# Side-chain swaps in a nanobody against a DNA repair methyltransferase

We start with a 118-residue nanobody, modelled with its CDR2 and CDR3 loops resting against the methylated-DNA--protein-cysteine methyltransferase of Undibacterium luofuense.

Here is the target: MQKFFSEFSTPVGVLTLVATERALGGVFFERHAHFQGMAKMQRADDLPVFGMLREQLTEYFAGKRSSFSVPLDLSAGTVFQQQVWRLLAEIPYGKTLSYAGLAEKLANPKAVRAVGAANGRNPFSILLPCHRVIASDGRLTGYAGGLENKAFLLKFEASNQQLFAE

And here is the starting binder: QVQLVEYGGGSVQAGGYLRLSCVASGSTSGIILMGWYRQAPGKERELVASIVGPDFIYYADSVKGRFTISRDNAKNTVYLQMNSLKPEDTAVYYCAAVSLSDTPRKYWGQGTQVTVSS

Backbone model:
């Protein structure tokens, strides 16, 4: 499958958008752990899925959108990673879940370390909210896009949550 | 603690214009988002326009091309230029700000009435 990329300037920096023709393959921060770059990708700023994503990110950073409907291609993940990533979408806007709580939702409470690793490999920053997973004591212990961006997203959502969580 | 005060509301004929301003005071250093909401009688408060940081801007579809939001960070002021006003723009307009200080919260102004007559 040919992969395409584009870029989108946001309050958390320039994001790299990755897709196949029909579905998003990832959203990455400027400095992003585990992202291997764009060497085998063709720039395609006009791809319709990128337009849809830009509109939804614009609404998200306006405080108007709490969840995303852009089609996602999870196939780059292992079966376990895909299970974790799908559960991330269930964490409500403005709320958080511990790594242990996420493992519990998988009905695999002994897999906390593996869940944390899968969370850190989430290629869909913001859209699948790995930033909403934190340590049980409330500490921000890691984030592929950096702790500053994680803190920004969490505080931004907390400030706006009354518009969505009522 | 942030206080928001709106200025510039009033009555105007359809096709006219108004410029709203909102001045933030107090602990303003943590403000990242400023914006305008409106609430017409019997309706929910809706987001009209917002600006995050220096230039990340959102407009509601109903006002695109007619309204312009801008921000003067030195004055902690956000503006809403409203052109080509329609009777359906009649509402109380509220300034809002999102602060990312240690206690994240959203602040609201008292509201200013905008009335557009046919």
């Amino acid at each position: 499958m040919q992969k395409f990329f584009s870029e989108f300037s946001t309050p958390v920096g320039v994001l790299t958008l990755v897709a196949t023709e029909r579905a998003l393959g990832g959203v990455f921060f400027e400095r992003h752990a585990h992202f291997q770059g764009m060497a085998k990708m063709q720039r395609a700023d006009d791809l319709p899925v990128f337009g849809m994503l830009r509109e939804q990110l614009t609404e998200y950073f306006a405080g108007k959108r709490s969840s995303f409907s852009v089609p996602l291609d999870l196939s780059a993940g292992t079966v376990f990673q895909q299970q974790v990533w799908r559960l991330l979408a269930e964490i409500p806007y403005g709320k958080t879940l511990s790594y242990a709580g996420l493992a519990e939702k998988l009905a695999n409470p002994k897999a906390v370390r593996a869940v944390g690793a899968a969370n850190g490999r989430n290629p869909f920053s913001i859209l699948l909210p790995c930033h909403r997973v934190i340590a049980s004591d409330g500490r921000l212990t890691g984030y592929a896009g950096g702790l500053e961006n994680k803190a920004f997203l969490l505080k931004f959502e907390a400030s706006n949550q009354q518009l969505f969580a009522e | 603690q942030v206080q928001l005060v709106e200025y510039g509301g009033g009555s105007v004929q359809a096709g006219g214009y108004l410029r709203l301003s909102c001045v933030a005071s107090g602990s303003t250093s943590g403000i990242i988002l400023m914006g305008w909401y409106r609430q017409a009688p019997g309706k929910e408060r809706e987001l009209v326009a917002s600006i995050v940081g220096p230039d990340f801007i959102y407009y509601a579809d109903s006002v695109k091309g007619r309204f312009t939001i801008s921000r003067d960070n030195a004055k902690n002021t956000v503006y809403l230029q409203m052109n080509s006003l329609k009777p359906e723009d009649t509402a109380v307009y509220y300034c809002a700000a999102v602060s990312l200080s240690d206690t994240p919260r959203k602040y609201w102004g008292q509201g200013t009435q905008v009335t557009v007559s046919s």

Every structure and every verdict on binding here comes from prediction; nothing has been measured. Residues are numbered sequentially along each chain, without an antibody numbering scheme.

In CDR2, F56 lies against target F8, S9, T10, P11, T58 and F61, V52 meets target P11, and Y58 covers target T58, A62 and K64. In CDR3, L100 rests on target F152 and K155, while the backbone hydrogen-bonds to target S159. Between these patches, CDR1's L33 spans target A62 and F156.

Each variant makes swaps in the best binder so far, which we call the template.

## Y58→L and V98→T

This pair seems to hurt predicted binding badly. Y58 offers a broad ring and a hydrogen bond to target K64, while V98 only grazes target S159 and N160. Leucine has neither ring nor hydroxyl, a plausible cause, but the variant cannot be placed reliably and neither swap is isolated.

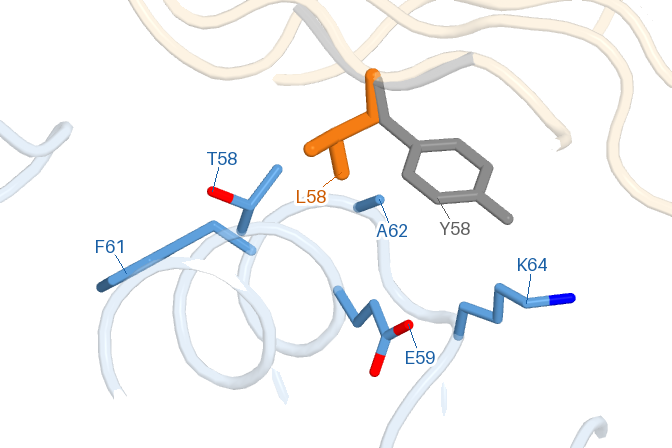
Y58→L laid onto the earlier pose near target T58, A62 and K64, with the old side chain gray, the new orange and target residues blue. Throughout, dashed lines are the polar contacts of just the one model drawn; only those that persist from model to model count as bonds in the text.

## S50→R

Predicted affinity falls far below the template's. In CDR2, serine just brushes target A62; with arginine, no convincing complex emerges. Perhaps there is no room for a long, charged side chain.

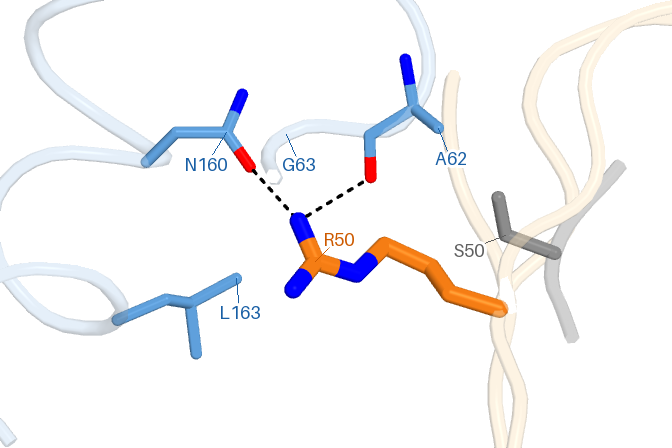
S50→R near target A62, G63, N160 and L163.

## D55→S and K106→R

The binder bearing these swaps is predicted to far outperform the template, and takes its place. In CDR3, arginine keeps lysine's hydrogen bond to target N160 and also lies against target L163. Its flat guanidinium group suits both jobs. Position 55 makes no lasting contact either way, though removing its charge may contribute.

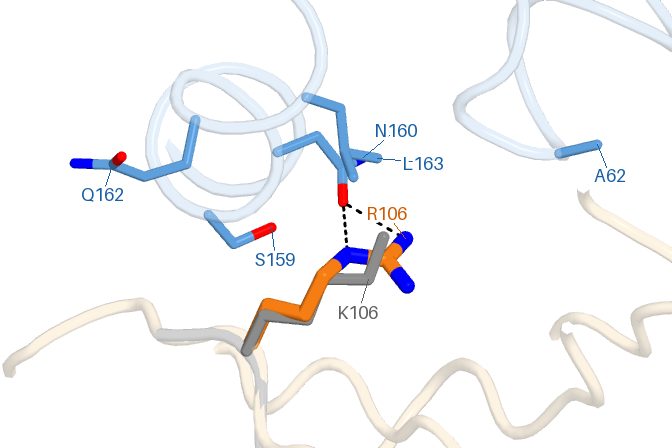
K106→R near target N160 and L163.

## L33→Y

This swap seems to help predicted binding, so we keep it. In this template leucine leans on target F156. Tyrosine instead rests on target A62 and hydrogen-bonds to its backbone. That polar anchor may outweigh the contact binder P104 loses with target S159.

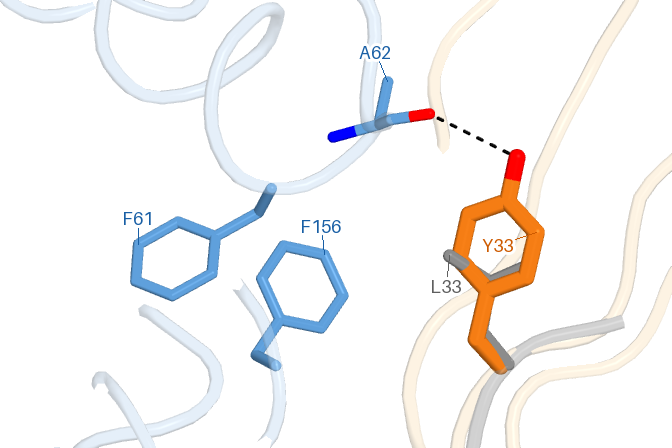
L33→Y near target F61, A62 and F156.

## S50→G

Expected affinity drops steeply from the template's. Glycine removes the side chain beside target A62, and the binder's placement becomes uncertain. Since both shrinking and enlarging hurt, crowding alone is no explanation; serine may also support the local structure.

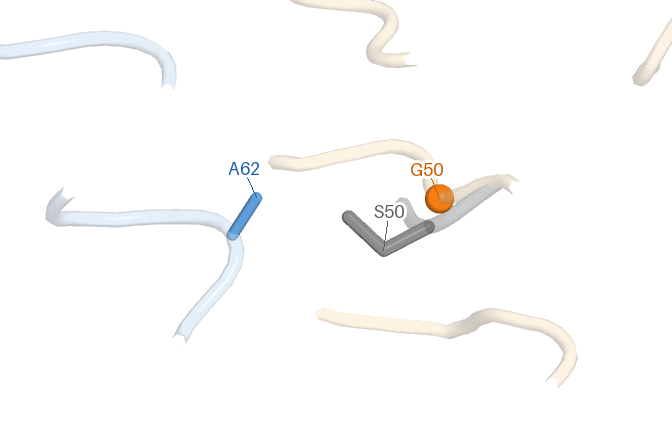
S50→G beside target A62.

## I57→Q and S101→W

This variant badly underperforms the template in prediction. I57 in CDR2 and S101 in CDR3 only skim target T58 and K155, respectively, and their replacements yield no dependable pose. Tryptophan's bulk could be responsible, but the contacts cannot tell us.

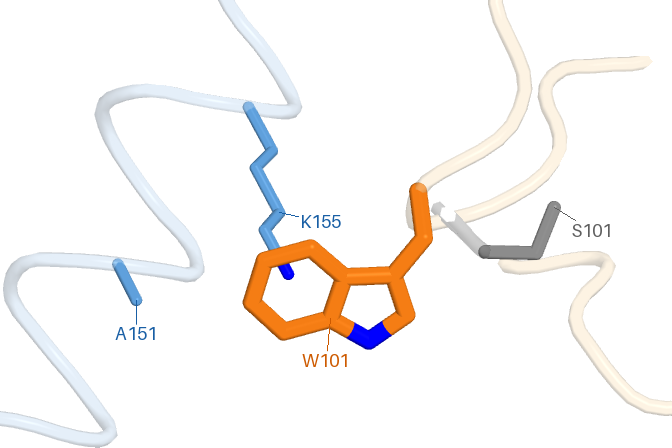
S101→W laid onto the earlier pose near target A151 and K155.

## S99→T

The swap appears to do serious harm to modelled binding. Neither residue holds a steady target contact at this stage, so contacts do not explain it. Threonine's branching might alter CDR3's shape.

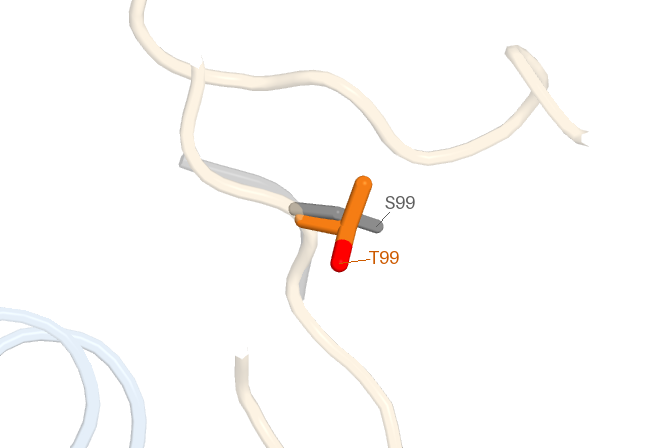
S99→T, with no target residue close enough to draw.

## G30→S and P54→A

Predicted affinity improves on the template's, and both swaps carry forward. Neither position, in CDR1 and CDR2 respectively, steadily touches the target before or after. Replacing glycine and proline changes backbone freedom, so the benefit may come through loop shape.

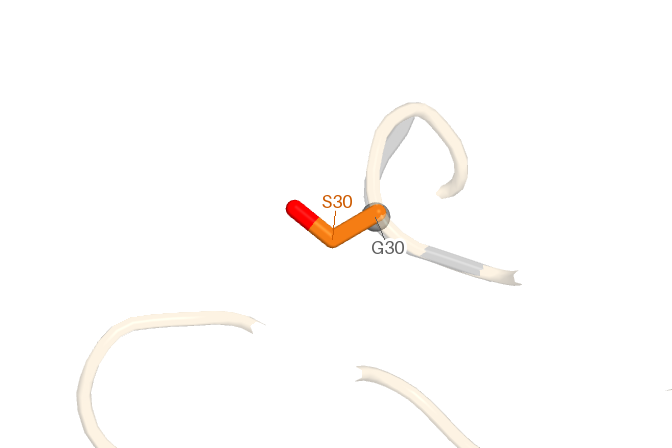
G30→S, with no target residue within drawing range.

## S101→Y and R106→I

With these swaps, the binder is expected to fall far short of the template, and its pose is unresolved. S101 hardly reaches target K155, but R106 engages target N160 and L163. Isoleucine's side chain cannot make the hydrogen bond, although the bulky tyrosine could also be to blame.

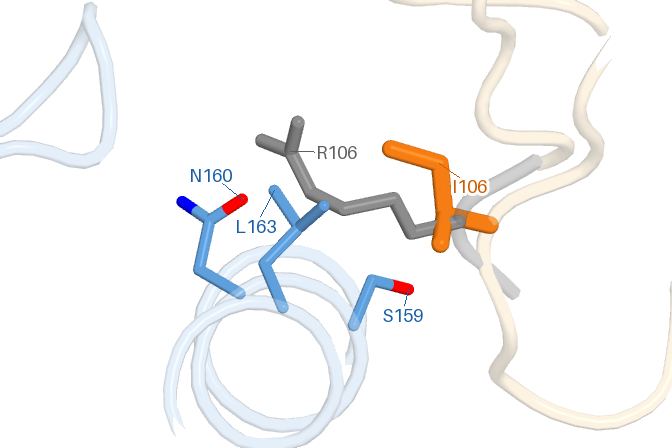
R106→I near target S159, N160 and L163.

## R105→S and R106→K

These changes seem to weaken predicted binding greatly. Position 105 stays at the fringe of target S159. Lysine keeps the bond to target N160 but loses L163, and binder Y33 takes over from binder I32 against target F156. Arginine's extra contact at 106 again looks useful, though two positions change together.

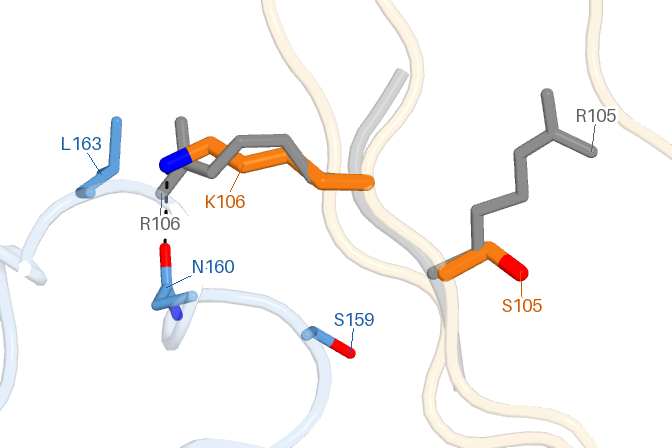
R105→S and R106→K near target S159, N160 and L163.

## D102→S

Computed affinity declines sharply from the template's. Neither side chain at this CDR3 position makes a persistent contact. Aspartate might attract target K155 from a distance or organize the loop, but that is conjecture.

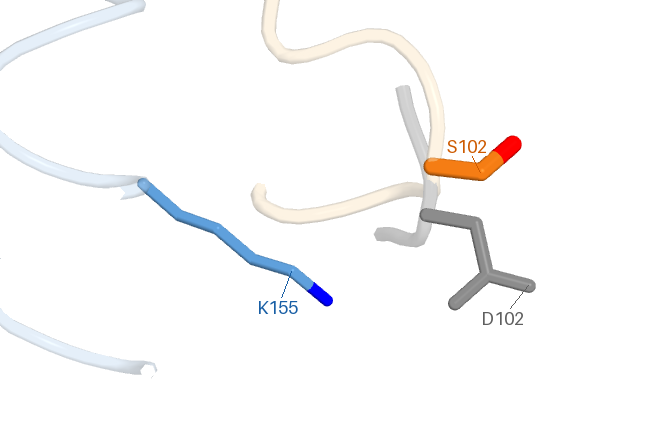
D102→S near target K155.

## V52→W and F56→T

This binder trails the template by a wide predicted margin and has no trustworthy pose. Threonine probably cannot cover the surface that the F56 ring spans, from target F8 across to F61. Tryptophan may also crowd target P11, where valine fits. Either could account for the loss.

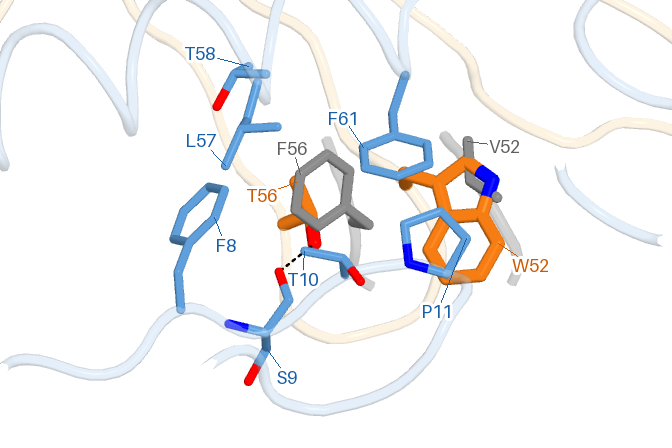
V52→W and F56→T near target F8, P11, T58 and F61.

## P104→N

This swap looks very damaging to predicted binding. Proline sits against target K155; with asparagine, the binder finds no clear placement. The ring probably supplies both a nonpolar surface for lysine's long side chain and a restraint on CDR3.

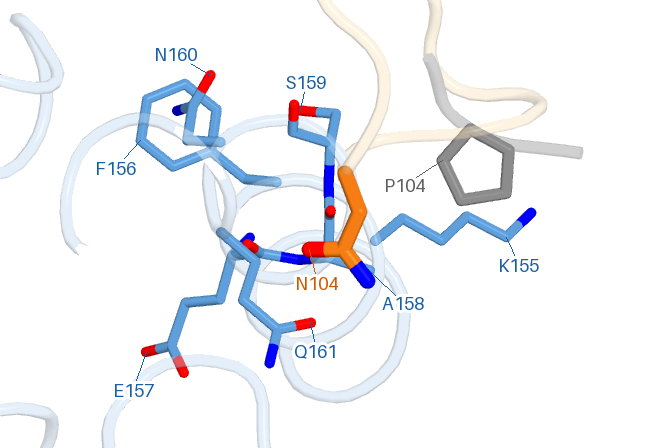
P104→N laid onto the earlier pose near target K155, A158 and S159.

## S50→K and D102→Q

Modelled affinity lands far below the template's, with no reliable complex to inspect. S50 lightly touches target A62, and D102 has no steady partner. Both positions have already proved sensitive alone, so either swap may be responsible.

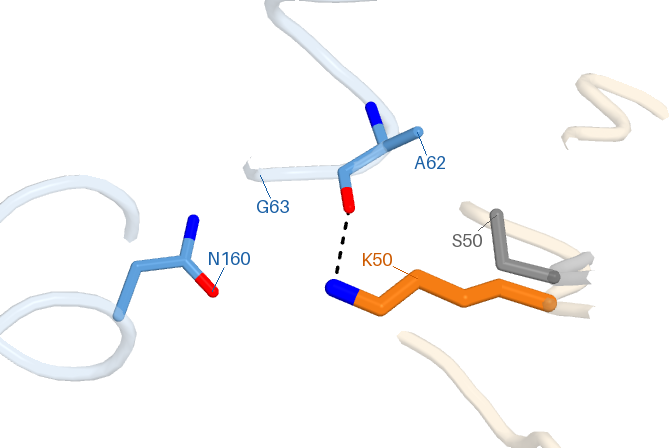
S50→K near target A62, G63 and N160.

## Y33→L

The binder with leucine restored is predicted to perform about like the template, which keeps its tyrosine. Leucine gives up the hydrogen bond to target A62 but touches both A62 and F156. The earlier leucine reached only F156, so tyrosine's advantage may depend on the surrounding loops.

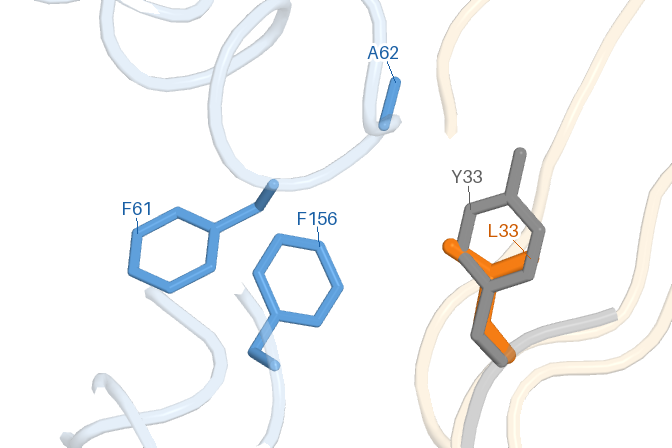
Y33→L near target F61, A62 and F156.

## Y33→H and L100→F

Together these seem to cost a great deal of predicted binding. Histidine loses the bond to target A62 and merely brushes that patch. Phenylalanine retains target F152 and K155 and adds F156. Touching more residues at one position does not guarantee a better design.

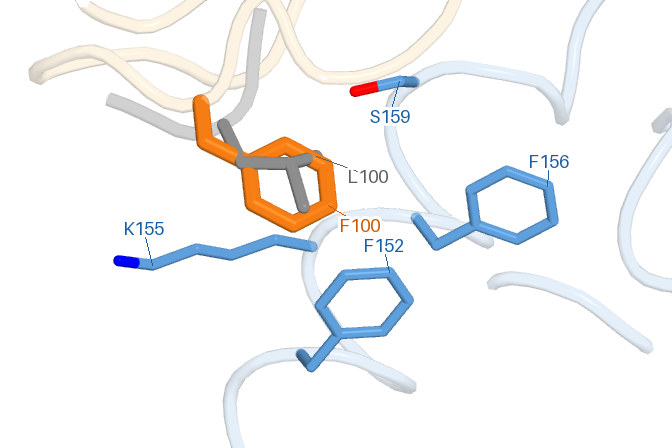
L100→F near target F152, K155 and F156.

## Y58→Q and L100→W

Expected affinity is much lower than the template's, and the pose is uncertain. Glutamine removes the ring lying across target T58, A62 and K64, while tryptophan may be too large for leucine's place on target F152 and K155. We cannot separate the effects.

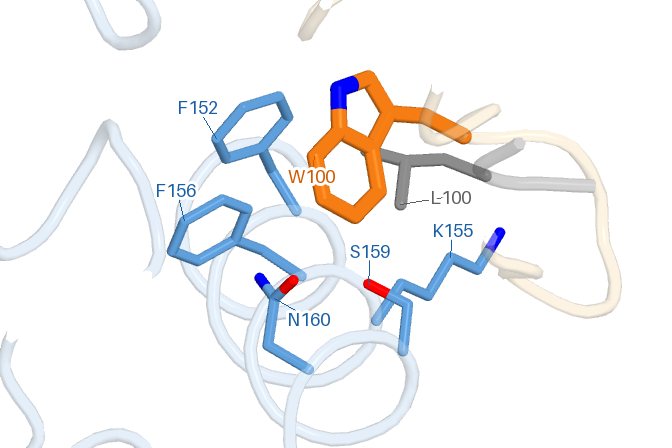
L100→W near target F152, K155 and F156.

## Y33→E and V98→I

This variant is predicted to fare far worse than the template. Isoleucine firms up valine's glancing contact with target F156, but glutamate loses tyrosine's hold on target A62. A negative charge beside this largely nonpolar patch is a plausible liability.

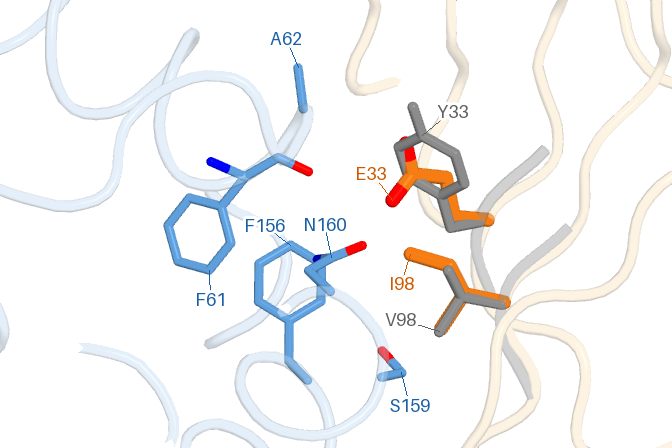
Y33→E and V98→I near target F61, A62 and F156.

## The resulting design and what the target wants

The best design carries G30→S, L33→Y, P54→A, D55→S and K106→R. It is predicted to bind far better than the start, with a confidently modelled interface.

Its sequence is: QVQLVEYGGGSVQAGGYLRLSCVASGSTSSIIYMGWYRQAPGKERELVASIVGASFIYYADSVKGRFTISRDNAKNTVYLQMNSLKPEDTAVYYCAAVSLSDTPRRYWGQGTQVTVSS

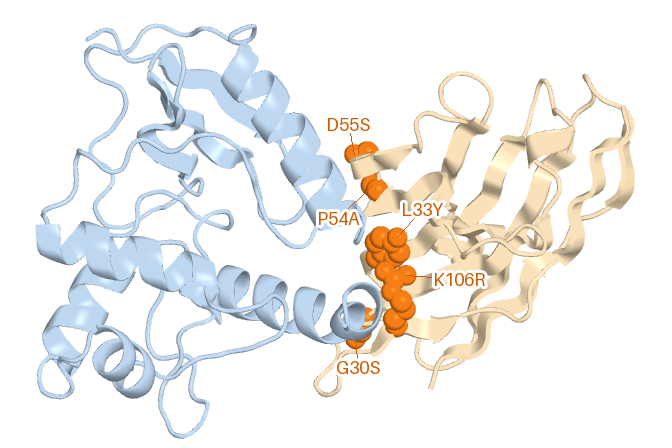
The final complex, with the target pale blue, the binder pale orange and side chains that differ from the start as orange spheres.

The predictions favor aromatic rings in CDR2: F56 on the surface around target P11 and F61, with compact V52 alongside, and Y58 over target T58, A62 and K64. In the middle, binder I32 meets target F156 and framework L47 meets target A62, while position 33 accepts tyrosine or, in the later template, leucine.

Along the target helix from F152 to L163, they favor medium-sized, nonpolar L100, rigid P104, and an arginine at 106 that bonds to target N160 and joins framework W108 against target L163. The preferences at 52, 56, 58, 100 and 106 rest on paired swaps, and those at 32, 47 and 108 on contacts alone.

They disfavor variants that remove the CDR2 rings, add bulky aromatics at 100 or 101, or put histidine or glutamate at 33. And they favor leaving binder S50, S99 and D102 alone, even though these residues hardly touch the target.